Interviewer: The target is a bacterial ParE-like toxin domain-containing protein, with this sequence: MISHTTEPFRKSFADLPKLIQQQAKTVYKQFIKDPYHPSLQFKRIHSTKPIYSVRINLDYRAIGILQENEIIWFWIGSHNCYEKLIQRR
The starting binder is a nanobody, numbered sequentially along its chain: DVQLVESGGGSVQAGGSLRLSCAASGKISSIKTVGWFRQAPGKEREGVAAGLVGGSSTYYADSVKGRFTVSLDNAENTVYLQMNSLKPEDTALYYCAAFDLSIANILLEEIFLYWGQGTQVTVSS

Designer: All structures and outcomes here are computed predictions, and none comes from an assay.

Interviewer: The first step is Leu113Lys, in the binder's CDR3 loop, where leucine rests against the target's His46 and Lys49. Is the variant predicted to bind more tightly than the starting design?

Designer: No, less tightly, so the start remains the running best. No reliable pose emerges, perhaps because the new positive charge repels Lys49.

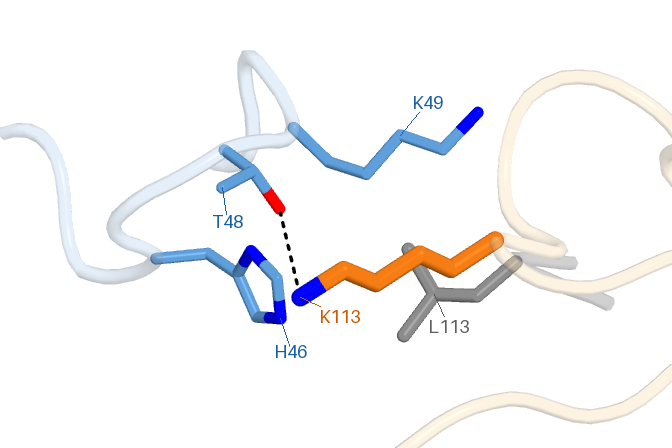
Leu113Lys beside the target's His46, Thr48 and Lys49, with the old side chain gray, the new one orange and target residues blue. In every panel, a dashed line is a polar contact in that particular model; the description keeps to bonds found in a majority of the models.

Interviewer: Leu101Trp changes a CDR3 leucine touching the target's Leu85. Is the variant predicted to bind more strongly?

Designer: Yes, far more strongly, and it becomes the running best. Tryptophan reaches the target's Ile45, His46, Ile51, Ile63, Leu85 and Ile86, and the binder's Phe99 gains contact with His46. The broad ring probably fills a hydrophobic pocket that leucine left mostly empty.

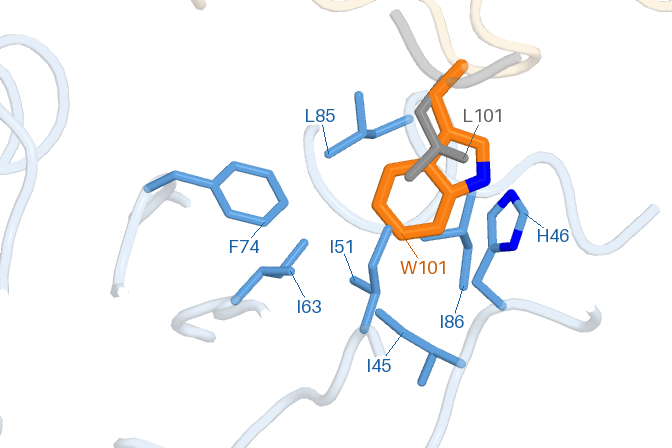
Leu101Trp among the target's Ile45, His46, Ile51, Ile63, Leu85 and Ile86.

Interviewer: That Phe99 now lies against the target's His46 and Ile51. Is the binder improved by Phe99Leu?

Designer: It appears not; predicted binding worsens. Leucine holds no lasting contact, probably lacking the ring's reach.

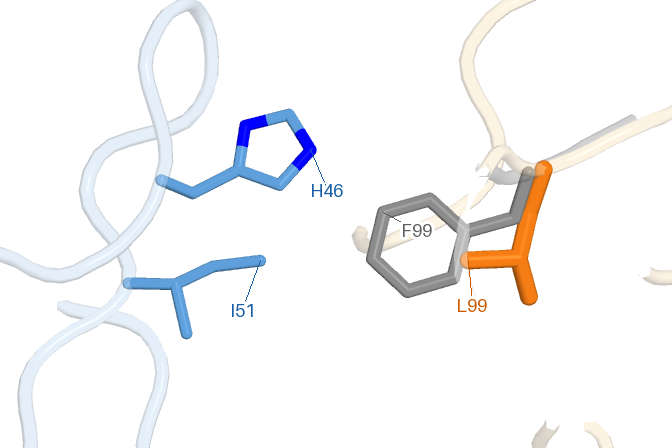
Phe99Leu with the target's His46 and Ile51.

Interviewer: In CDR3, Phe112 makes a backbone hydrogen bond to the target's Lys49. Does the Phe112Leu variant bind more tightly in the model?

Designer: No, much less tightly, with no dependable pose. A backbone bond doesn't explain that, though the ring may support the loop's shape.

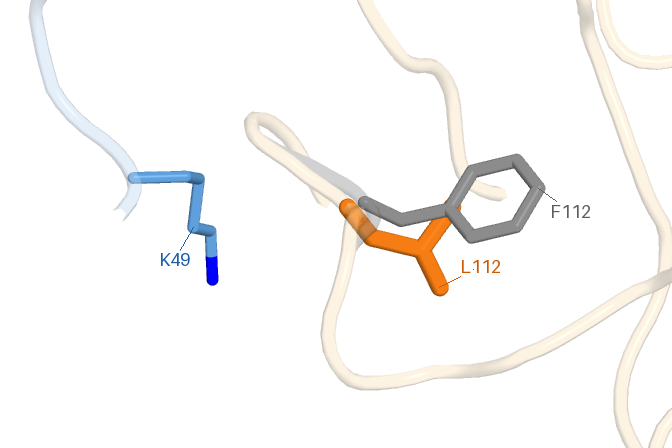
Phe112Leu, laid onto the earlier design's pose, near the target's Lys49.

Interviewer: Lys32Tyr/Phe99Leu changes a CDR1 lysine that grazes the target's Gln87, along with the ring on His46 and Ile51. Is stronger binding predicted?

Designer: No, it appears much weaker. Tyrosine meets the target's Arg88, while leucine again has no stable contact. The drop exceeds that of Phe99Leu alone, so tyrosine seems to add a cost despite its new contact.

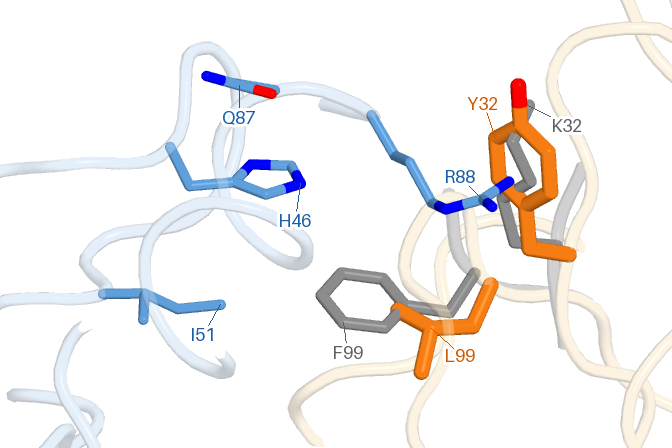
Lys32Tyr/Phe99Leu with the target's His46, Ile51, Gln87 and Arg88.

Interviewer: Ile111, in CDR3, sits on the target's Ile51, Ile65 and Phe74. Is the binder improved by Ile111Trp?

Designer: It appears not; predicted binding worsens sharply, and the pose is uncertain. Tryptophan may be too bulky for this patch of strands.

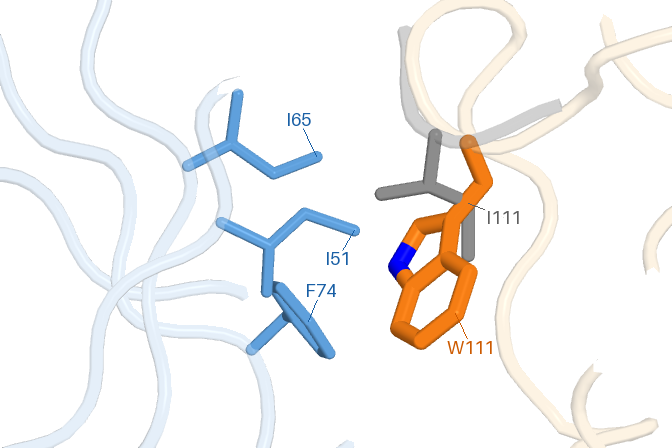
Ile111Trp with the target's Ile51, Ile65 and Phe74.

Interviewer: Phe99Ile/Ser102Thr replaces the ring on the target's His46 and Ile51 and a CDR3 serine brushing its Leu85. Is the variant expected to bind more tightly than the running best?

Designer: No, far less tightly, and it has no trustworthy pose. Losing the ring would fit the Phe99Leu result, but the two mutations can't be separated.

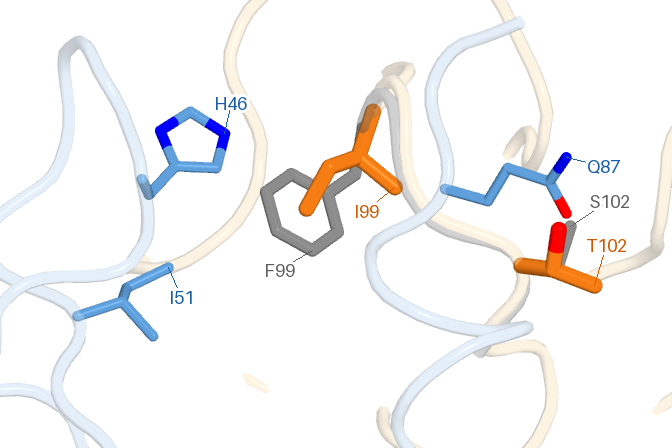
Phe99Ile/Ser102Thr with the target's His46, Ile51 and Gln87.

Interviewer: Ile111Glu returns to the isoleucine on the target's Ile51, Ile65 and Phe74. Is it predicted to bind more strongly?

Designer: No, much more weakly, without a convincing pose. Burying a charge among hydrophobic side chains is probably costly.

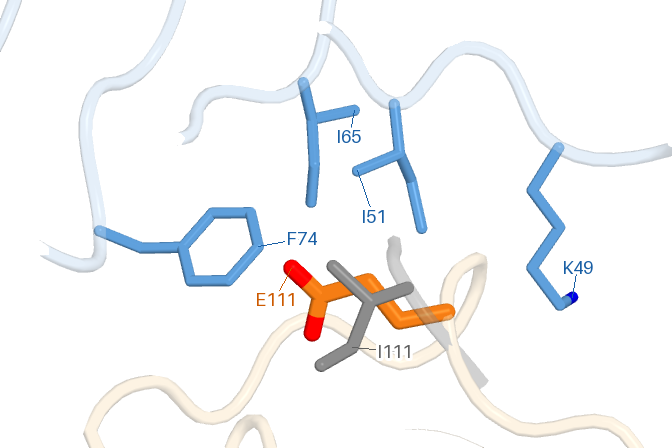
Ile111Glu with the target's Lys49, Ile51, Ile65 and Phe74.

Interviewer: Is the binder improved by Leu113Phe, at the leucine against the target's His46 and Lys49?

Designer: It appears not; computed binding falls steeply, and no clear pose forms. Since lysine also loses here, the site may need leucine's size as well as its neutrality.

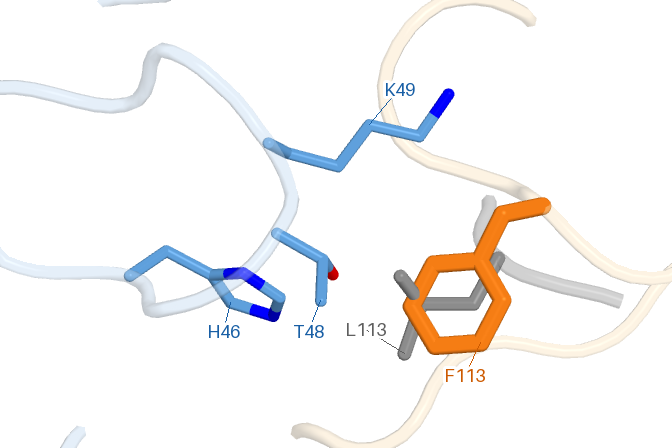
Leu113Phe with the target's His46, Thr48 and Lys49.

Interviewer: Asp100, in CDR3, lies against the target's His46 and hydrogen-bonds to it. Does the Asp100Asn variant bind more tightly in the model?

Designer: No, far less tightly, and its placement is unreliable. Asparagine has nearly the same shape, which suggests the negatively charged carboxylate matters.

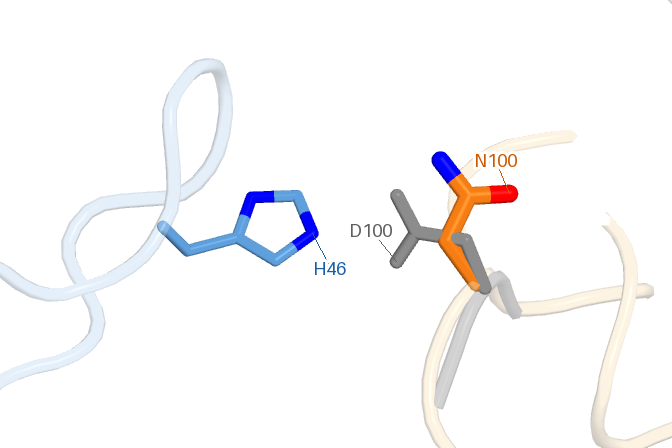
Asp100Asn, laid onto the earlier design's pose, beside the target's His46.

Interviewer: Leu108, also in CDR3, covers the target's Ile72 and Phe74. Is Leu108Arg predicted to bind more strongly?

Designer: No, much more weakly. Arginine keeps Ile72 but loses Phe74, and its charged tip probably suits this oily surface poorly.

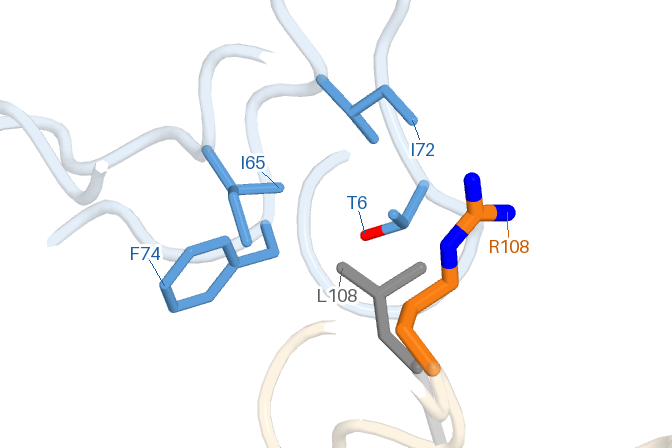
Leu108Arg with the target's Thr6, Ile65, Ile72 and Phe74.

Interviewer: Is the binder improved by Asp100Tyr, replacing the aspartate bonded to the target's His46?

Designer: It appears not; predicted binding is far worse, with no settled pose. Like asparagine, tyrosine can hydrogen-bond but lacks the charge, and its bulk may add to the cost.

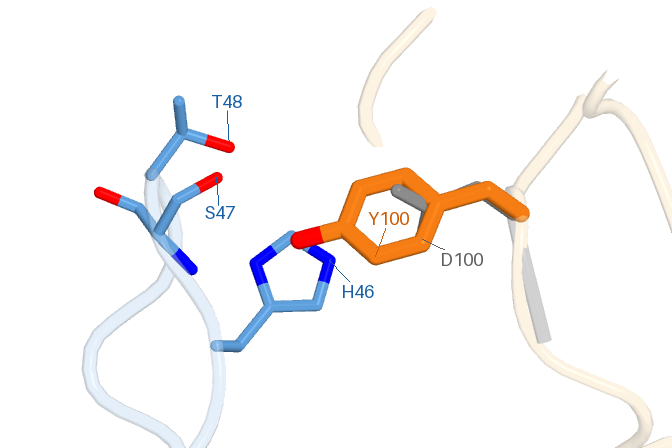
Asp100Tyr, laid onto the earlier design's pose, near the target's His46, Ser47 and Thr48.

Interviewer: Ile111Phe puts a ring where isoleucine meets the target's Ile51, Ile65 and Phe74. Is tighter binding expected?

Designer: No, it binds less tightly in the model. Phenylalanine touches only Phe74, and the binder's Leu108 loses its own contact there. With tryptophan and glutamate also losing, this site seems to prefer a compact hydrophobic side chain.

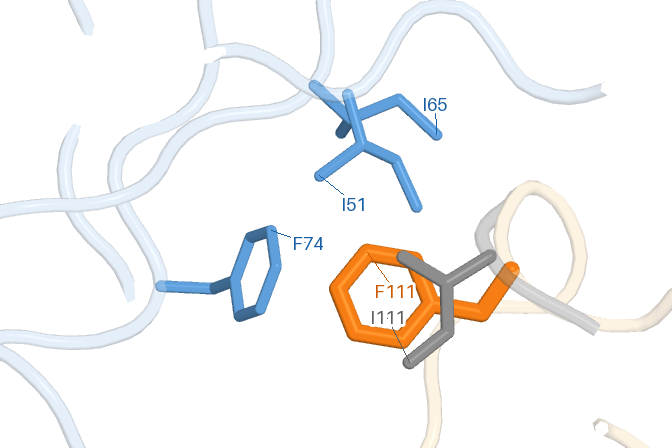
Ile111Phe with the target's Ile51, Ile65 and Phe74.

Interviewer: In Lys32Asn/Glu110Gln, the lysine skims the target's Gln87, while the CDR3 glutamate touches its Gln67 and makes a backbone hydrogen bond to its Lys49. Is the variant predicted to bind more strongly?

Designer: Yes, it appears stronger, and both mutations join Trp101 in the running best. Asparagine just brushes the target's Arg88, and glutamine keeps both of glutamate's contacts. So little changes that the contacts don't explain the gain, and neither mutation can be credited alone.

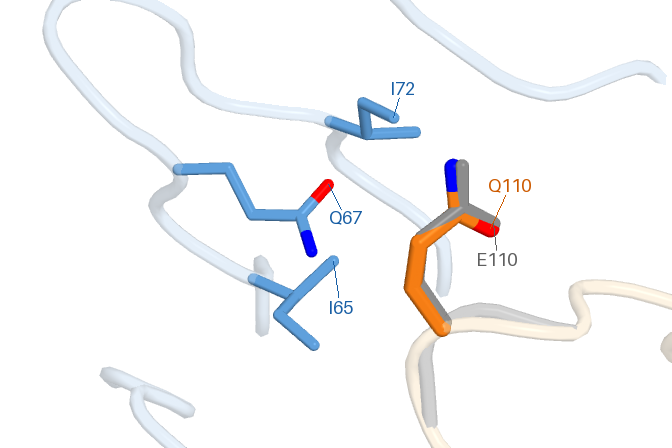
Glu110Gln with the target's Ile65, Gln67 and Ile72.

Interviewer: Is this binder improved by Leu108Ile, at the leucine on the target's Ile72 and Phe74?

Designer: It appears not; predicted binding worsens. Isoleucine keeps Phe74 but trades Ile72 for the target's Thr6, while the binder's Asn105 settles against the target's Pro8. Taken with arginine, this suggests that covering Ile72 and Phe74 together matters.

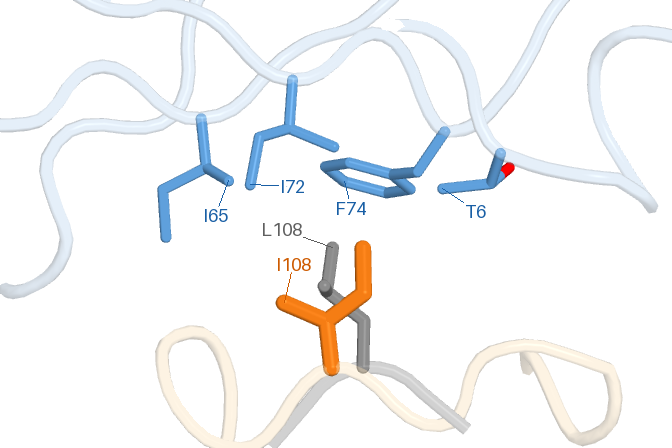
Leu108Ile with the target's Thr6, Ile65, Ile72 and Phe74.

Interviewer: Ser102Gly/Phe112Tyr alters the serine grazing the target's Leu85 and the residue whose backbone bonds to its Lys49. Is the variant expected to bind more tightly than the running best?

Designer: No, far less tightly. Neither new residue stays in contact with the target. Glycine may loosen the loop, though tyrosine could share the blame.

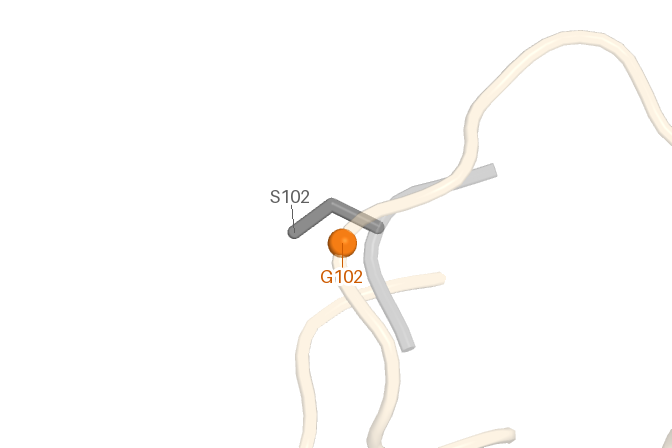
Ser102Gly, with the old binder laid onto the new pose and no target residue close enough to draw.

Interviewer: Val53Thr/Phe112Tyr combines that change at the backbone partner of the target's Lys49 with one at a CDR2 valine that has no regular target contact. Is stronger binding predicted?

Designer: No, it appears weaker. Threonine makes no lasting contact either, tyrosine keeps the backbone bond, and the binder's Asn105 leans on the target's Pro8. These contacts don't account for the loss.

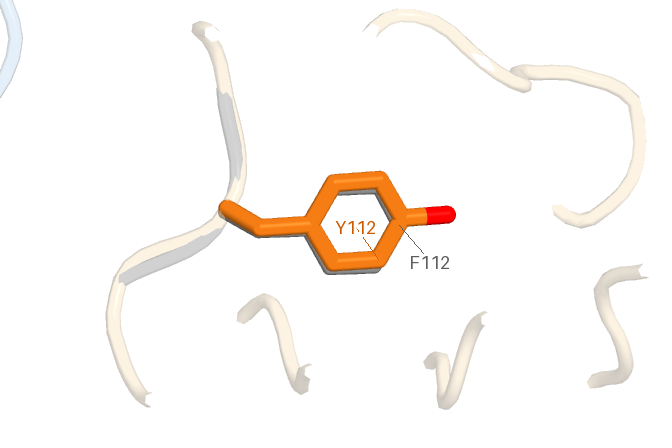
Phe112Tyr, with no target residue near enough to draw.

Interviewer: Is the binder improved by Asn105Thr/Phe112Tyr, where the CDR3 asparagine only skims the target's Pro8 and the phenylalanine's backbone bonds to its Lys49?

Designer: It appears not; predicted binding worsens. Threonine rests on Pro8, and the backbone bond survives. Every variant with Tyr112 loses, so its hydroxyl may be unwelcome, but that mutation never appears alone.

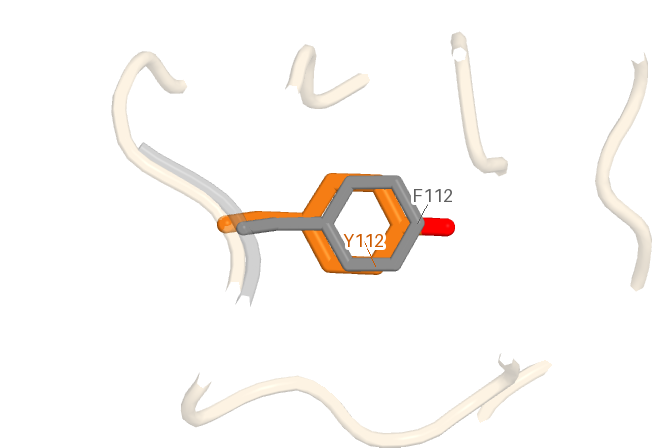
Phe112Tyr, with no target residue within drawing range.

Interviewer: Which design is best overall?

Designer: The one carrying Lys32Asn/Leu101Trp/Glu110Gln. It is predicted to bind far better than the start, with moderate confidence in the modelled interface. Its sequence is: DVQLVESGGGSVQAGGSLRLSCAASGKISSINTVGWFRQAPGKEREGVAAGLVGGSSTYYADSVKGRFTVSLDNAENTVYLQMNSLKPEDTALYYCAAFDWSIANILLEQIFLYWGQGTQVTVSS

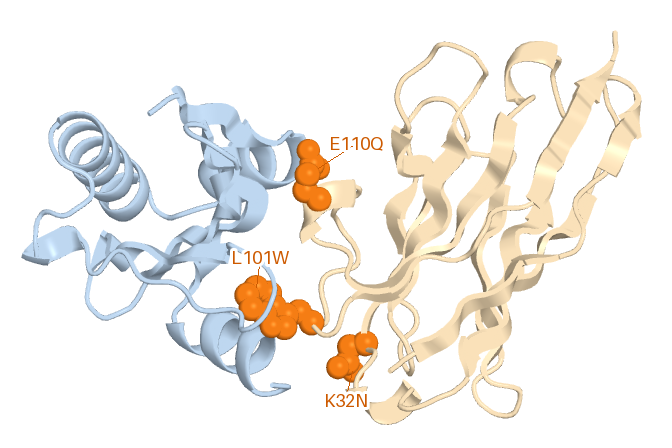
The final complex, with the target pale blue, the binder pale orange and side chains that differ from the start as orange spheres.

Interviewer: What does this target want from a binder?

Designer: The predictions favor a largely hydrophobic CDR3, with each side chain fitted to its site. Tryptophan at binder position 101 suits the pocket around the target's Ile45, Ile51, Ile63, Leu85 and Ile86. The target's His46 is best met by the binder's aromatic Phe99, charged Asp100 and medium-sized Leu113. On the strands, the binder's Leu108 covers the target's Ile72 and Phe74, and its compact Ile111 meets Ile51 and Phe74. The binder's Gln110 and Phe112 make backbone hydrogen bonds to the target's Lys49, and Gln110 is favored as a pair with Asn32.

The predictions argue against charges at binder positions 108, 111 and 113, rings at 111 and 113, giving up phenylalanine at 99 or 112, and losing the carboxylate at 100. Extra bulk pays off at 101, where there seems to be room, while even a change as small as leucine to isoleucine at 108 carries a predicted cost.